The starting design was a 124-residue nanobody modelled against a helix-turn-helix domain-containing protein from Aeromonas, where it sat across a helix and the neighbouring loops.

Target sequence: MKEETTMSDEEIYFPNEVIWLQFEQGLSLLAAWRGNRGLSQAELADRLGISLGELVVMEQPDYQLTRQQLALLAEALNIQHEHLTD

Starting nanobody: AVQLQASGGGFVQPGGSLRLSCAASGFTSSIEIAGWFRQAPGKEREFVSYIKWRHPFTYYEDSVKGRFTISRDNSKNTVYLQMNSLRAEDTATYYCAARASRESEVGSIPEVYWGQGTQVTVSS

The predicted pose of the binder on its target:
């Protein structure tokens, strides 16, 4: 039984810190979530199995995450991919 | 120069409605995210709602869910806040904000811009 029940959009929650980091510090949504989870860029890059430089690029405000990156990030940050959709 | 011009505030009775507009001008690149915040005198500025521009997604502070609706018009570079079922505690100066990246020789630089605010007063 590998198929999961789809989650309702009504359960998508953004902590105030994630919202304020985006507006006060101009962070990308990814960078704001990583900051909310208390992870350094190095720690998140390690969880993803990618280099620090690759993560720095992914965290740029104009970077568009791929669907594969979204899935890996959602798992690593313990969030849903809808939390990272631009 | 980049400007955000908020308008549409006013005086309204409890249960009434207002529609705020925030017209953005002078941007050299697309708005990425826009939002509404509010501040009552002597209080901290608080989040109300935001909308993601490219893949539109809306989010609301709990006390305004079901009463307020944020929307945007990409052709006019304008964000709106429809406020229904207004209550006295909604009285505040409402500010719009937008994040967009400015093009430079060293790449895209993210910047956040704030409007001047528009007053909303809900009183019987």

Residues are numbered sequentially along each chain, not by an antibody scheme. All structures and outcomes came from comparing computed complexes, and none was measured.

The target helix presented Ile19, Trp20 and Phe23 to the binder's Ile33, Phe37, Arg45, Phe47, Tyr50, Ala97 and Val112. The binder's second binding loop, CDR2, also reached target Tyr13, Phe14, Thr85 and Asp86, while its third, CDR3, met target Gly26, Leu27 and Pro61. Each round mutated the best binder so far, called the baseline.

## Round 1: K52T

With K52T in place, the binder was predicted to bind worse than the starting design. Lys52 in CDR2 had formed a salt bridge with target Asp86 and a hydrogen bond to the backbone of target Thr85. Threonine, short and neutral, probably could replace neither, though the variant could not be placed reliably.

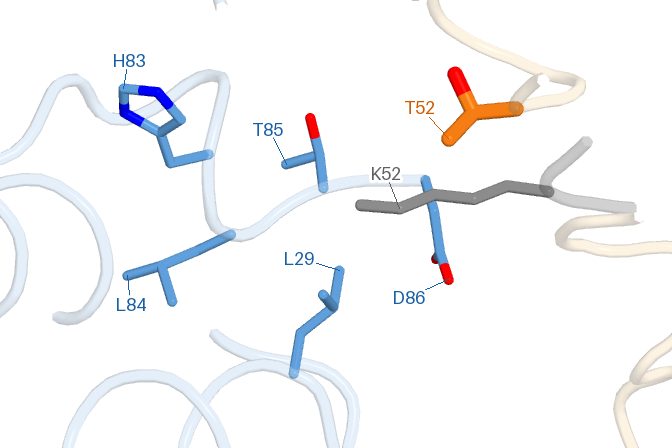
K52T, with the old side chain in gray, the new one in orange, and target residues including Thr85 and Asp86 in blue. These views use one predicted model apiece and draw its polar contacts as dashes; the description keeps to bonds found in a majority of the models.

## Round 2: S101R

The S101R variant was expected to bind more weakly than the baseline. Ser101 in CDR3 had only grazed target Pro61. A long, charged arginine may have been hard to accommodate there, but its position was too uncertain to show a cause.

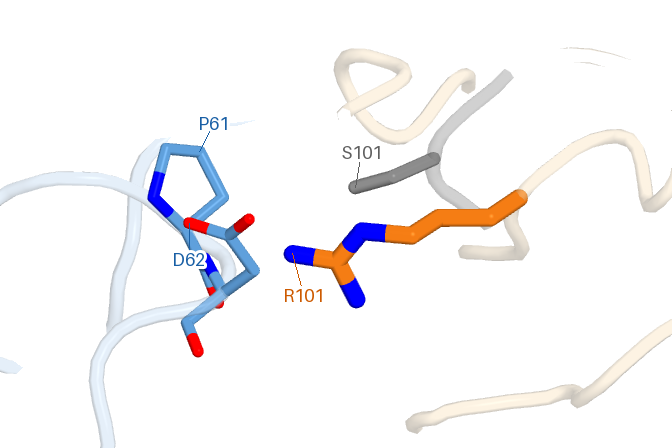
S101R beside target Pro61 and Asp62.

## Round 3: Y59L

As modelled, Y59L engaged the target less strongly than the baseline did. Tyr59 in CDR2 had rested against target Tyr13, Phe14 and Ile19 and hydrogen-bonded to the Phe14 backbone. No dependable arrangement emerged for leucine, which lacks the ring and hydroxyl that seemed to suit this partly aromatic, partly polar site.

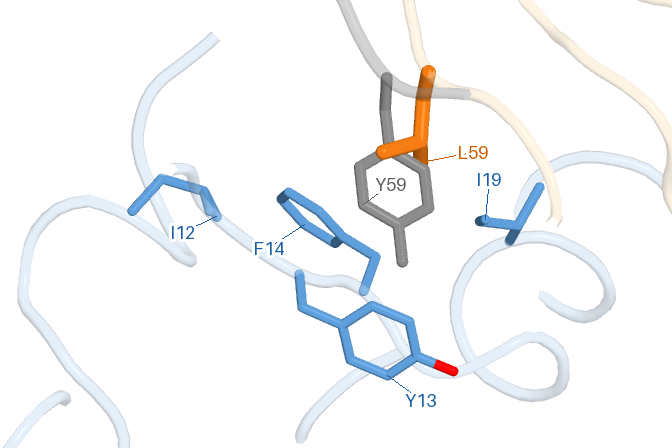
Y59L with target Ile12, Tyr13, Phe14 and Ile19.

## Round 4: P56G and R99Q

P56G with R99Q was predicted to make a poorer binder than the baseline. Binder Pro56 had made no steady contact, whereas Arg99 had lain against target Gly26 and hydrogen-bonded to the backbone of target Leu27. The variant's placement was doubtful, and either a looser CDR2 or the loss of that bond could have contributed.

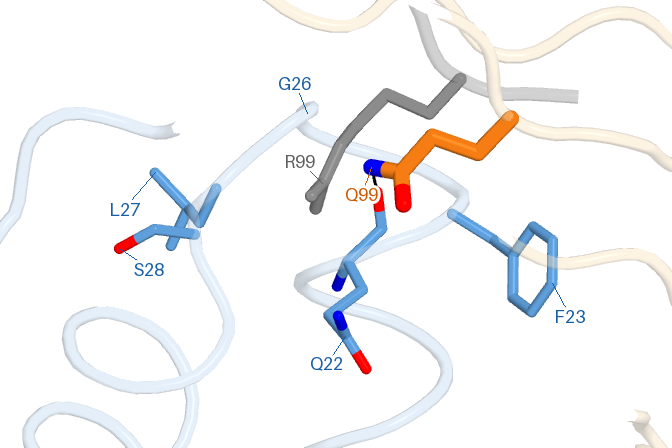
R99Q near target Gln22, Gly26 and Leu27.

## Round 5: Y50N and F57H

Our model estimated that Y50N with F57H diminished binding. In CDR2, Tyr50 had covered target Ile19 and Phe23, and Phe57 had met target Phe14. Smaller, more polar side chains presumably suited these greasy surfaces less well, but the complex was uncertain and neither mutation could be singled out.

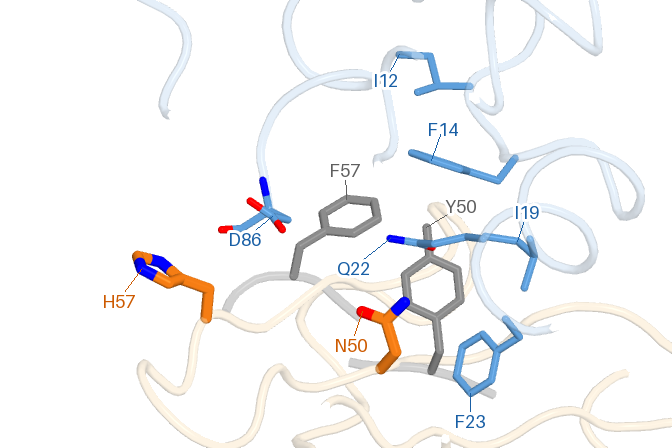
Y50N and F57H near target Phe14, Ile19 and Phe23.

## Round 6: R54Q and F57W

Carrying R54Q and F57W, the binder was predicted to bind worse than the baseline. Its Arg54 had lacked a steady partner, while its Phe57 had leaned on target Phe14. The pair removed a charge and enlarged a ring, and no trustworthy structure showed which mattered.

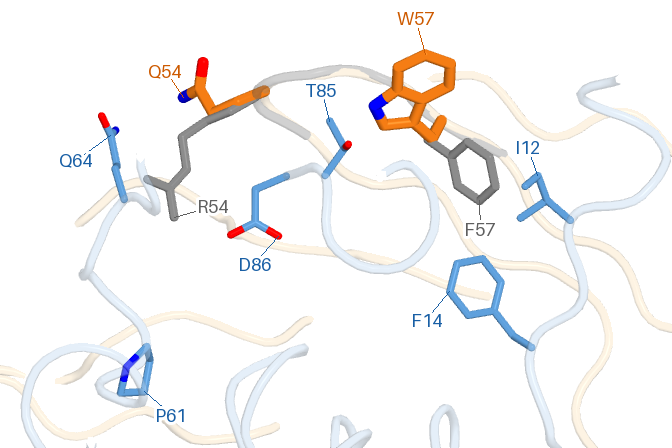
R54Q and F57W laid onto the baseline's pose, near target Phe14, Thr85 and Asp86.

## Round 7: S108P

One would expect S108P, from the modelling, to bind more weakly than the baseline. Ser108 in CDR3 had only brushed target Asp62, and the variant's fit was unresolved, so contacts explained little. Proline removes a hydroxyl and restricts the backbone, either of which might have mattered. The starting design remained the baseline.

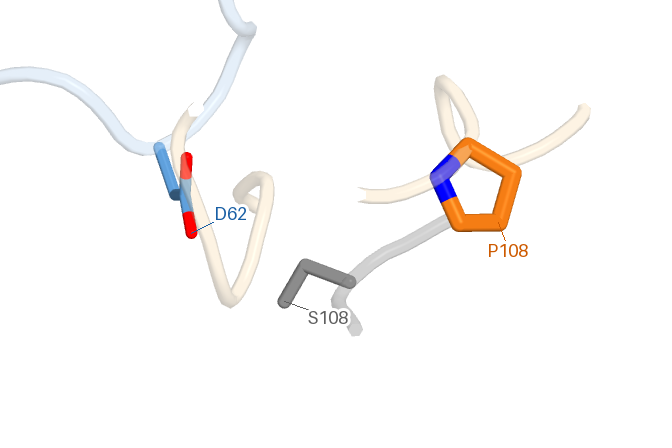
S108P laid onto the baseline's pose, beside target Asp62.

## Round 8: P110F

In the prediction, P110F engaged the target far more strongly than the baseline did. Pro110 in CDR3 had touched only target Pro61. Phenylalanine kept that contact and extended across target Gly26, Leu27 and Ser28, suggesting that its broad ring covered loop surface beyond proline's reach.

Elsewhere, binder Arg99 gained a hydrogen bond to target Gln22, and binder Ser101 settled against target Pro61. The gains apparently outweighed bringing binder Glu32 near the similarly charged target Asp62. P110F was carried forward.

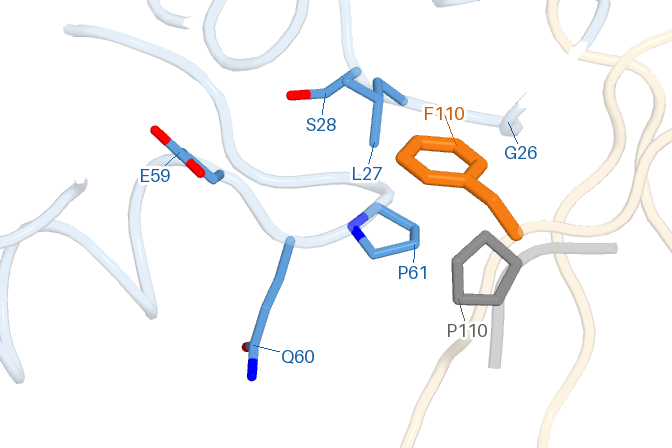
P110F with target Gly26, Leu27, Ser28 and Pro61.

## Round 9: S101D

S101D was computed to be a poorer binder than the new baseline. Serine had rested on target Pro61, which aspartate hardly reached. Binder Glu32 no longer lay close to target Asp62, but the mutation put another acid in that neighbourhood. Since arginine had also fared worse, position 101 may have disfavored charge of either sign.

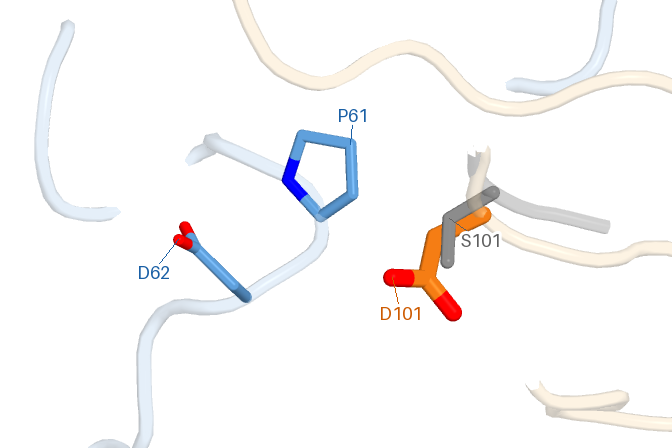
S101D beside target Pro61 and Asp62.

## Round 10: F57W

With F57W alone added to the baseline, the binder was predicted to bind far worse. Its Phe57 had sat against target Phe14, and the tryptophan variant found no convincing position. Being aromatic was evidently not enough, perhaps because the larger ring did not fit.

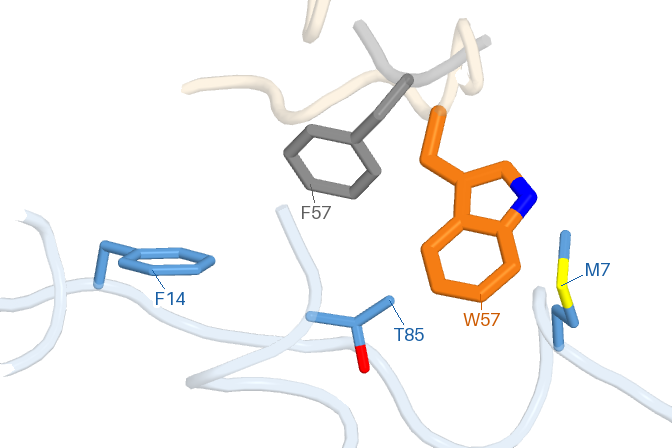
F57W with target Met7, Phe14 and Thr85.

## Round 11: F57I

The F57I variant was expected to bind much more weakly than the baseline. Isoleucine lost the contact with target Phe14 and made no steady replacement. Binder Tyr59 also lost its hydrogen bond to that residue's backbone and its contact with target Ile19, while binder Ser101 slipped from target Pro61. Phenylalanine's flat ring may have seated the wider interface in a way a branched chain could not.

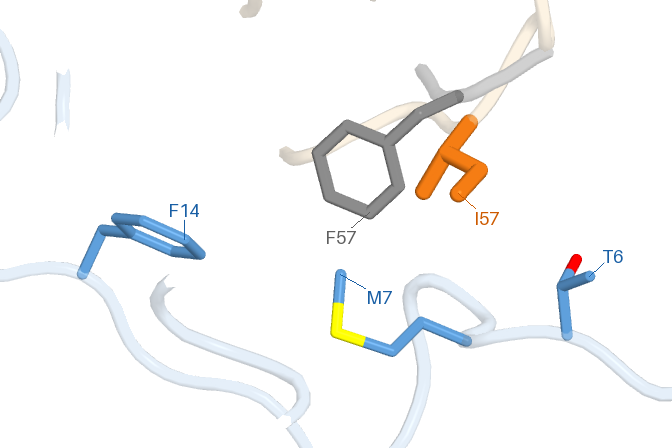
F57I with target Thr6, Met7 and Phe14.

## Round 12: R99Y and S108L

R99Y with S108L gave a far poorer predicted binder than the baseline. Binder Arg99 had bonded to target Gln22 and the Leu27 backbone, and binder Ser108 by now rested on target Pro61. Tyrosine probably could not reproduce arginine's hydrogen bonds, but the variant's geometry was unreliable and leucine may have shared the blame.

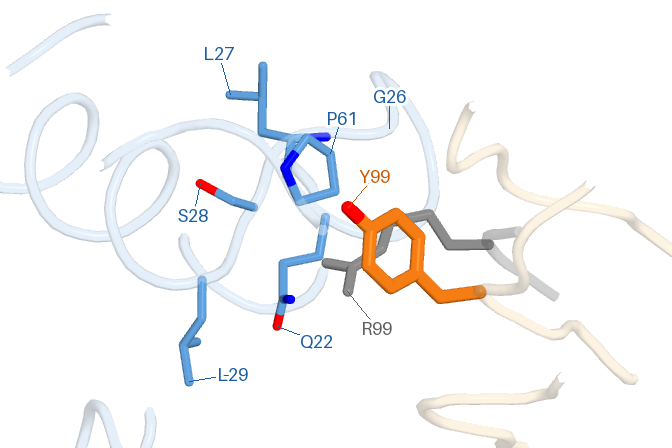
R99Y near target Gln22, Gly26, Leu27 and Pro61.

## Round 13: R99G

Our model estimated that R99G greatly diminished binding. It removed the side chain that had linked target Gln22, Gly26 and Leu27, and left the complex poorly defined. This single mutation pointed to Arg99 itself as important, though glycine could also have loosened CDR3.

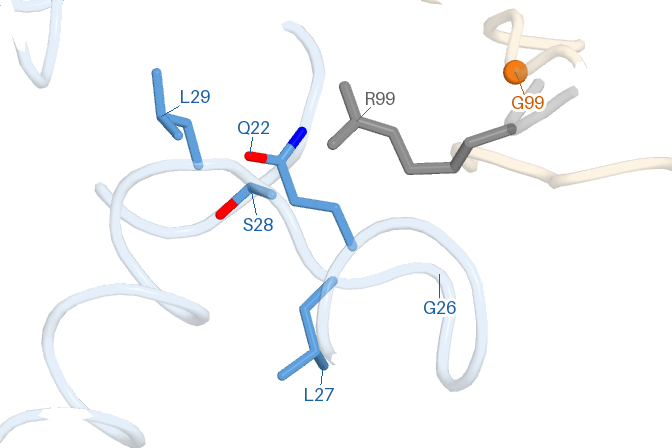
R99G near target Gln22, Gly26 and Leu27.

## Round 14: F57L and V112S

With F57L and V112S in place, predicted binding was far worse than the baseline's. Binder Phe57 had met target Phe14, and binder Val112 had met target Phe23. Two hydrophobic contacts may have suffered at once, but the variant had no clear placement and the effects could not be separated.

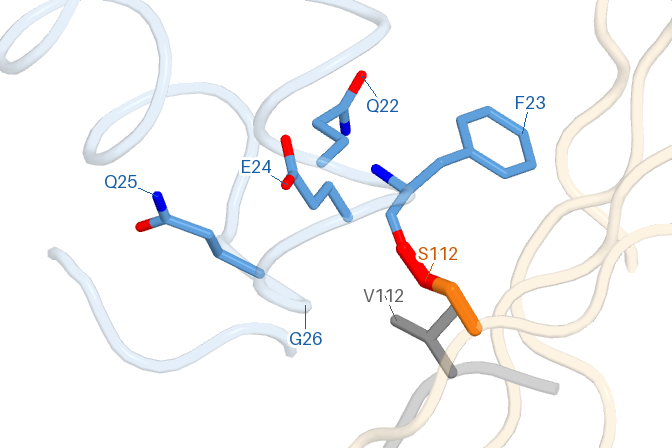
V112S near target Gln22, Phe23 and Gly26.

## Round 15: H55R

H55R was expected to bind more tightly than the baseline. His55 in CDR2 had lain against target Asp86, and arginine kept that contact while adding a hydrogen bond to its backbone. A long, positive side chain plausibly suited this acidic end of the target chain. Binder Glu103 also came near target Asp62, pairing like charges. H55R joined P110F in the baseline.

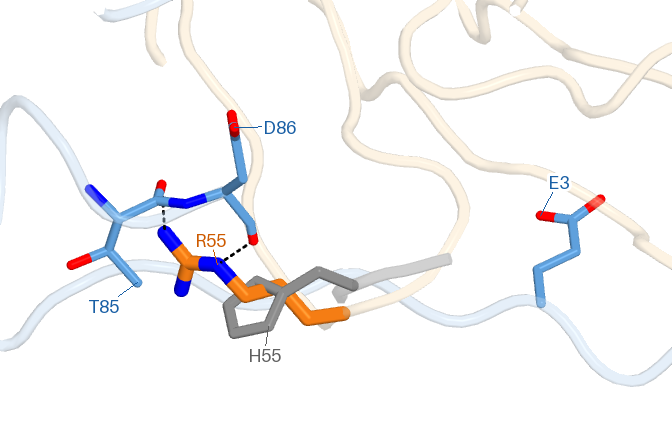
H55R with target Glu3, Thr85 and Asp86.

## Round 16: P56G

As computed, P56G engaged the target less strongly than the updated baseline did. Neither proline nor glycine touched the target steadily, so contacts did not explain the result. Proline's rigidity may have helped orient its CDR2 neighbours, Arg55 and Phe57.

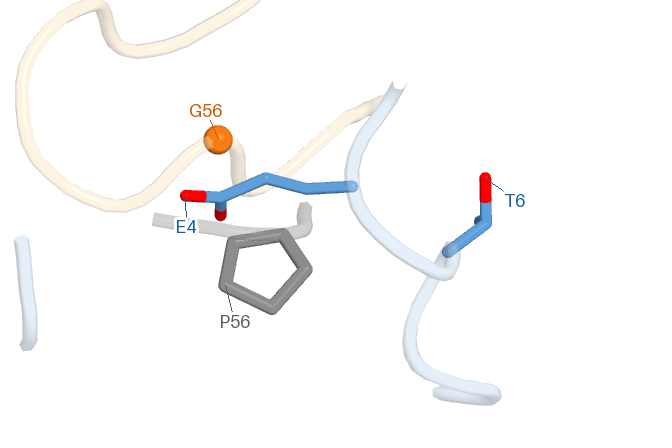
P56G with target Glu4 and Thr6.

## Round 17: A34F

A34F was predicted to be a poorer binder than the baseline. At this CDR1 position, phenylalanine only skimmed target Phe23, as alanine had. Meanwhile, binder Trp114 lost its packing and backbone hydrogen bond with target Phe23, and binder Ser108 lost a hydrogen bond to target Asp62. The extra bulk seemingly disturbed other contacts without adding its own.

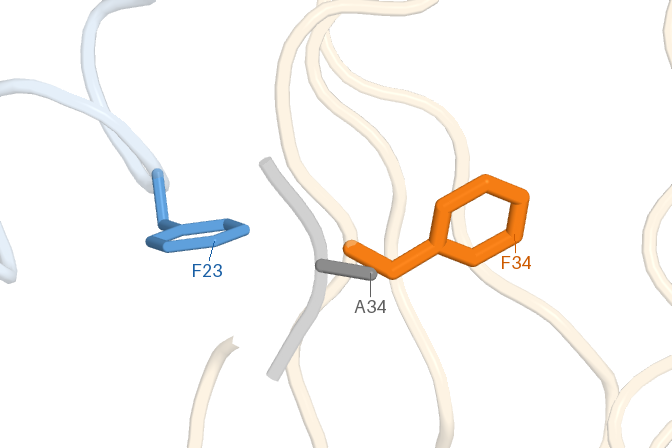
A34F beside target Phe23.

## Round 18: R55I and F57K

Our model estimated that R55I with F57K sharply diminished binding. Isoleucine gave up arginine's hold on target Asp86, and lysine lay against target Asp9 instead of Phe14. The binder shifted, and its Tyr59 lost contacts with target Tyr13, Ile19 and the Phe14 backbone. Both mutations looked mismatched, one putting a hydrophobic group by an acid and the other a charge by a hydrophobic patch.

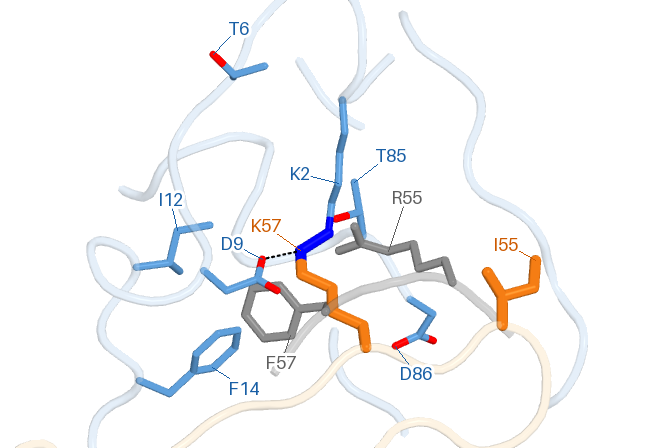
R55I and F57K near target Asp9, Phe14 and Asp86.

## Round 19: S101L and E103Y

With S101L and E103Y in place, the binder was predicted to bind better than the baseline. In CDR3, Leu101 covered target Pro61 and Asp62, where serine had met only Pro61. Tyr103 replaced a likely repulsion from target Asp62 with packing and a hydrogen bond. Binder Ser108 also settled against that aspartate, and binder Glu32 was no longer near it. Either mutation could have driven the gain, and both were kept.

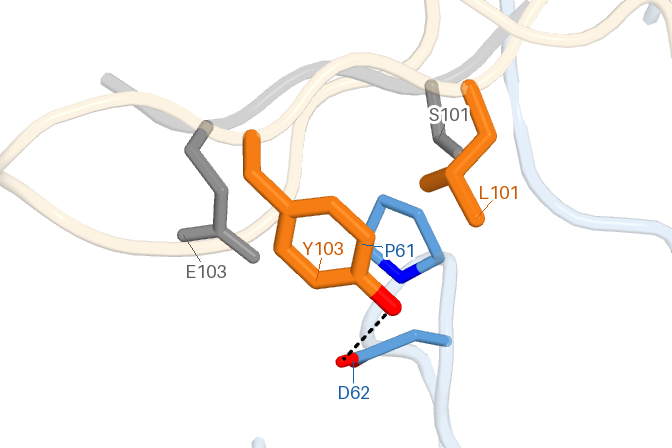
S101L and E103Y beside target Pro61 and Asp62.

## The resulting design

The best design overall carried H55R, S101L, E103Y and P110F, and was predicted to bind far better than the start. In its confidently modelled interface, binder Arg55 bonded to the backbone of target Thr85 rather than Asp86, and binder Lys65 formed a salt bridge with target Glu11.

Final nanobody: AVQLQASGGGFVQPGGSLRLSCAASGFTSSIEIAGWFRQAPGKEREFVSYIKWRRPFTYYEDSVKGRFTISRDNSKNTVYLQMNSLRAEDTATYYCAARALRYSEVGSIFEVYWGQGTQVTVSS

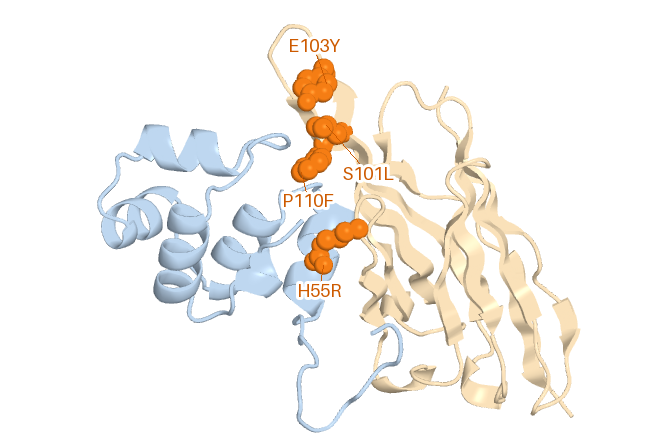
The final complex, with the target pale blue, the binder pale orange, and side chains that differ from the start as orange spheres.

## What this target wants

The favored designs covered target Ile19, Trp20 and Phe23 with a largely hydrophobic face, including binder Phe37, Phe47, Tyr50, Val112 and Trp114, although none of these was tested alone. In CDR2, the predictions favored Phe57 and Tyr59 around target Phe14, long positive side chains at 52 and 55 toward target Thr85 and Asp86, and proline at 56. In CDR3, they favored phenylalanine at 110 to span two target loops, arginine at 99 for its hydrogen bonds, and the neutral pair Leu101 and Tyr103 over target Pro61 and Asp62.

The predictions argued against replacing binder Phe57 or Arg99, shortening Lys52 or Tyr59, and introducing charge at 101, bulk at 34, glycine at 56 or proline at 108.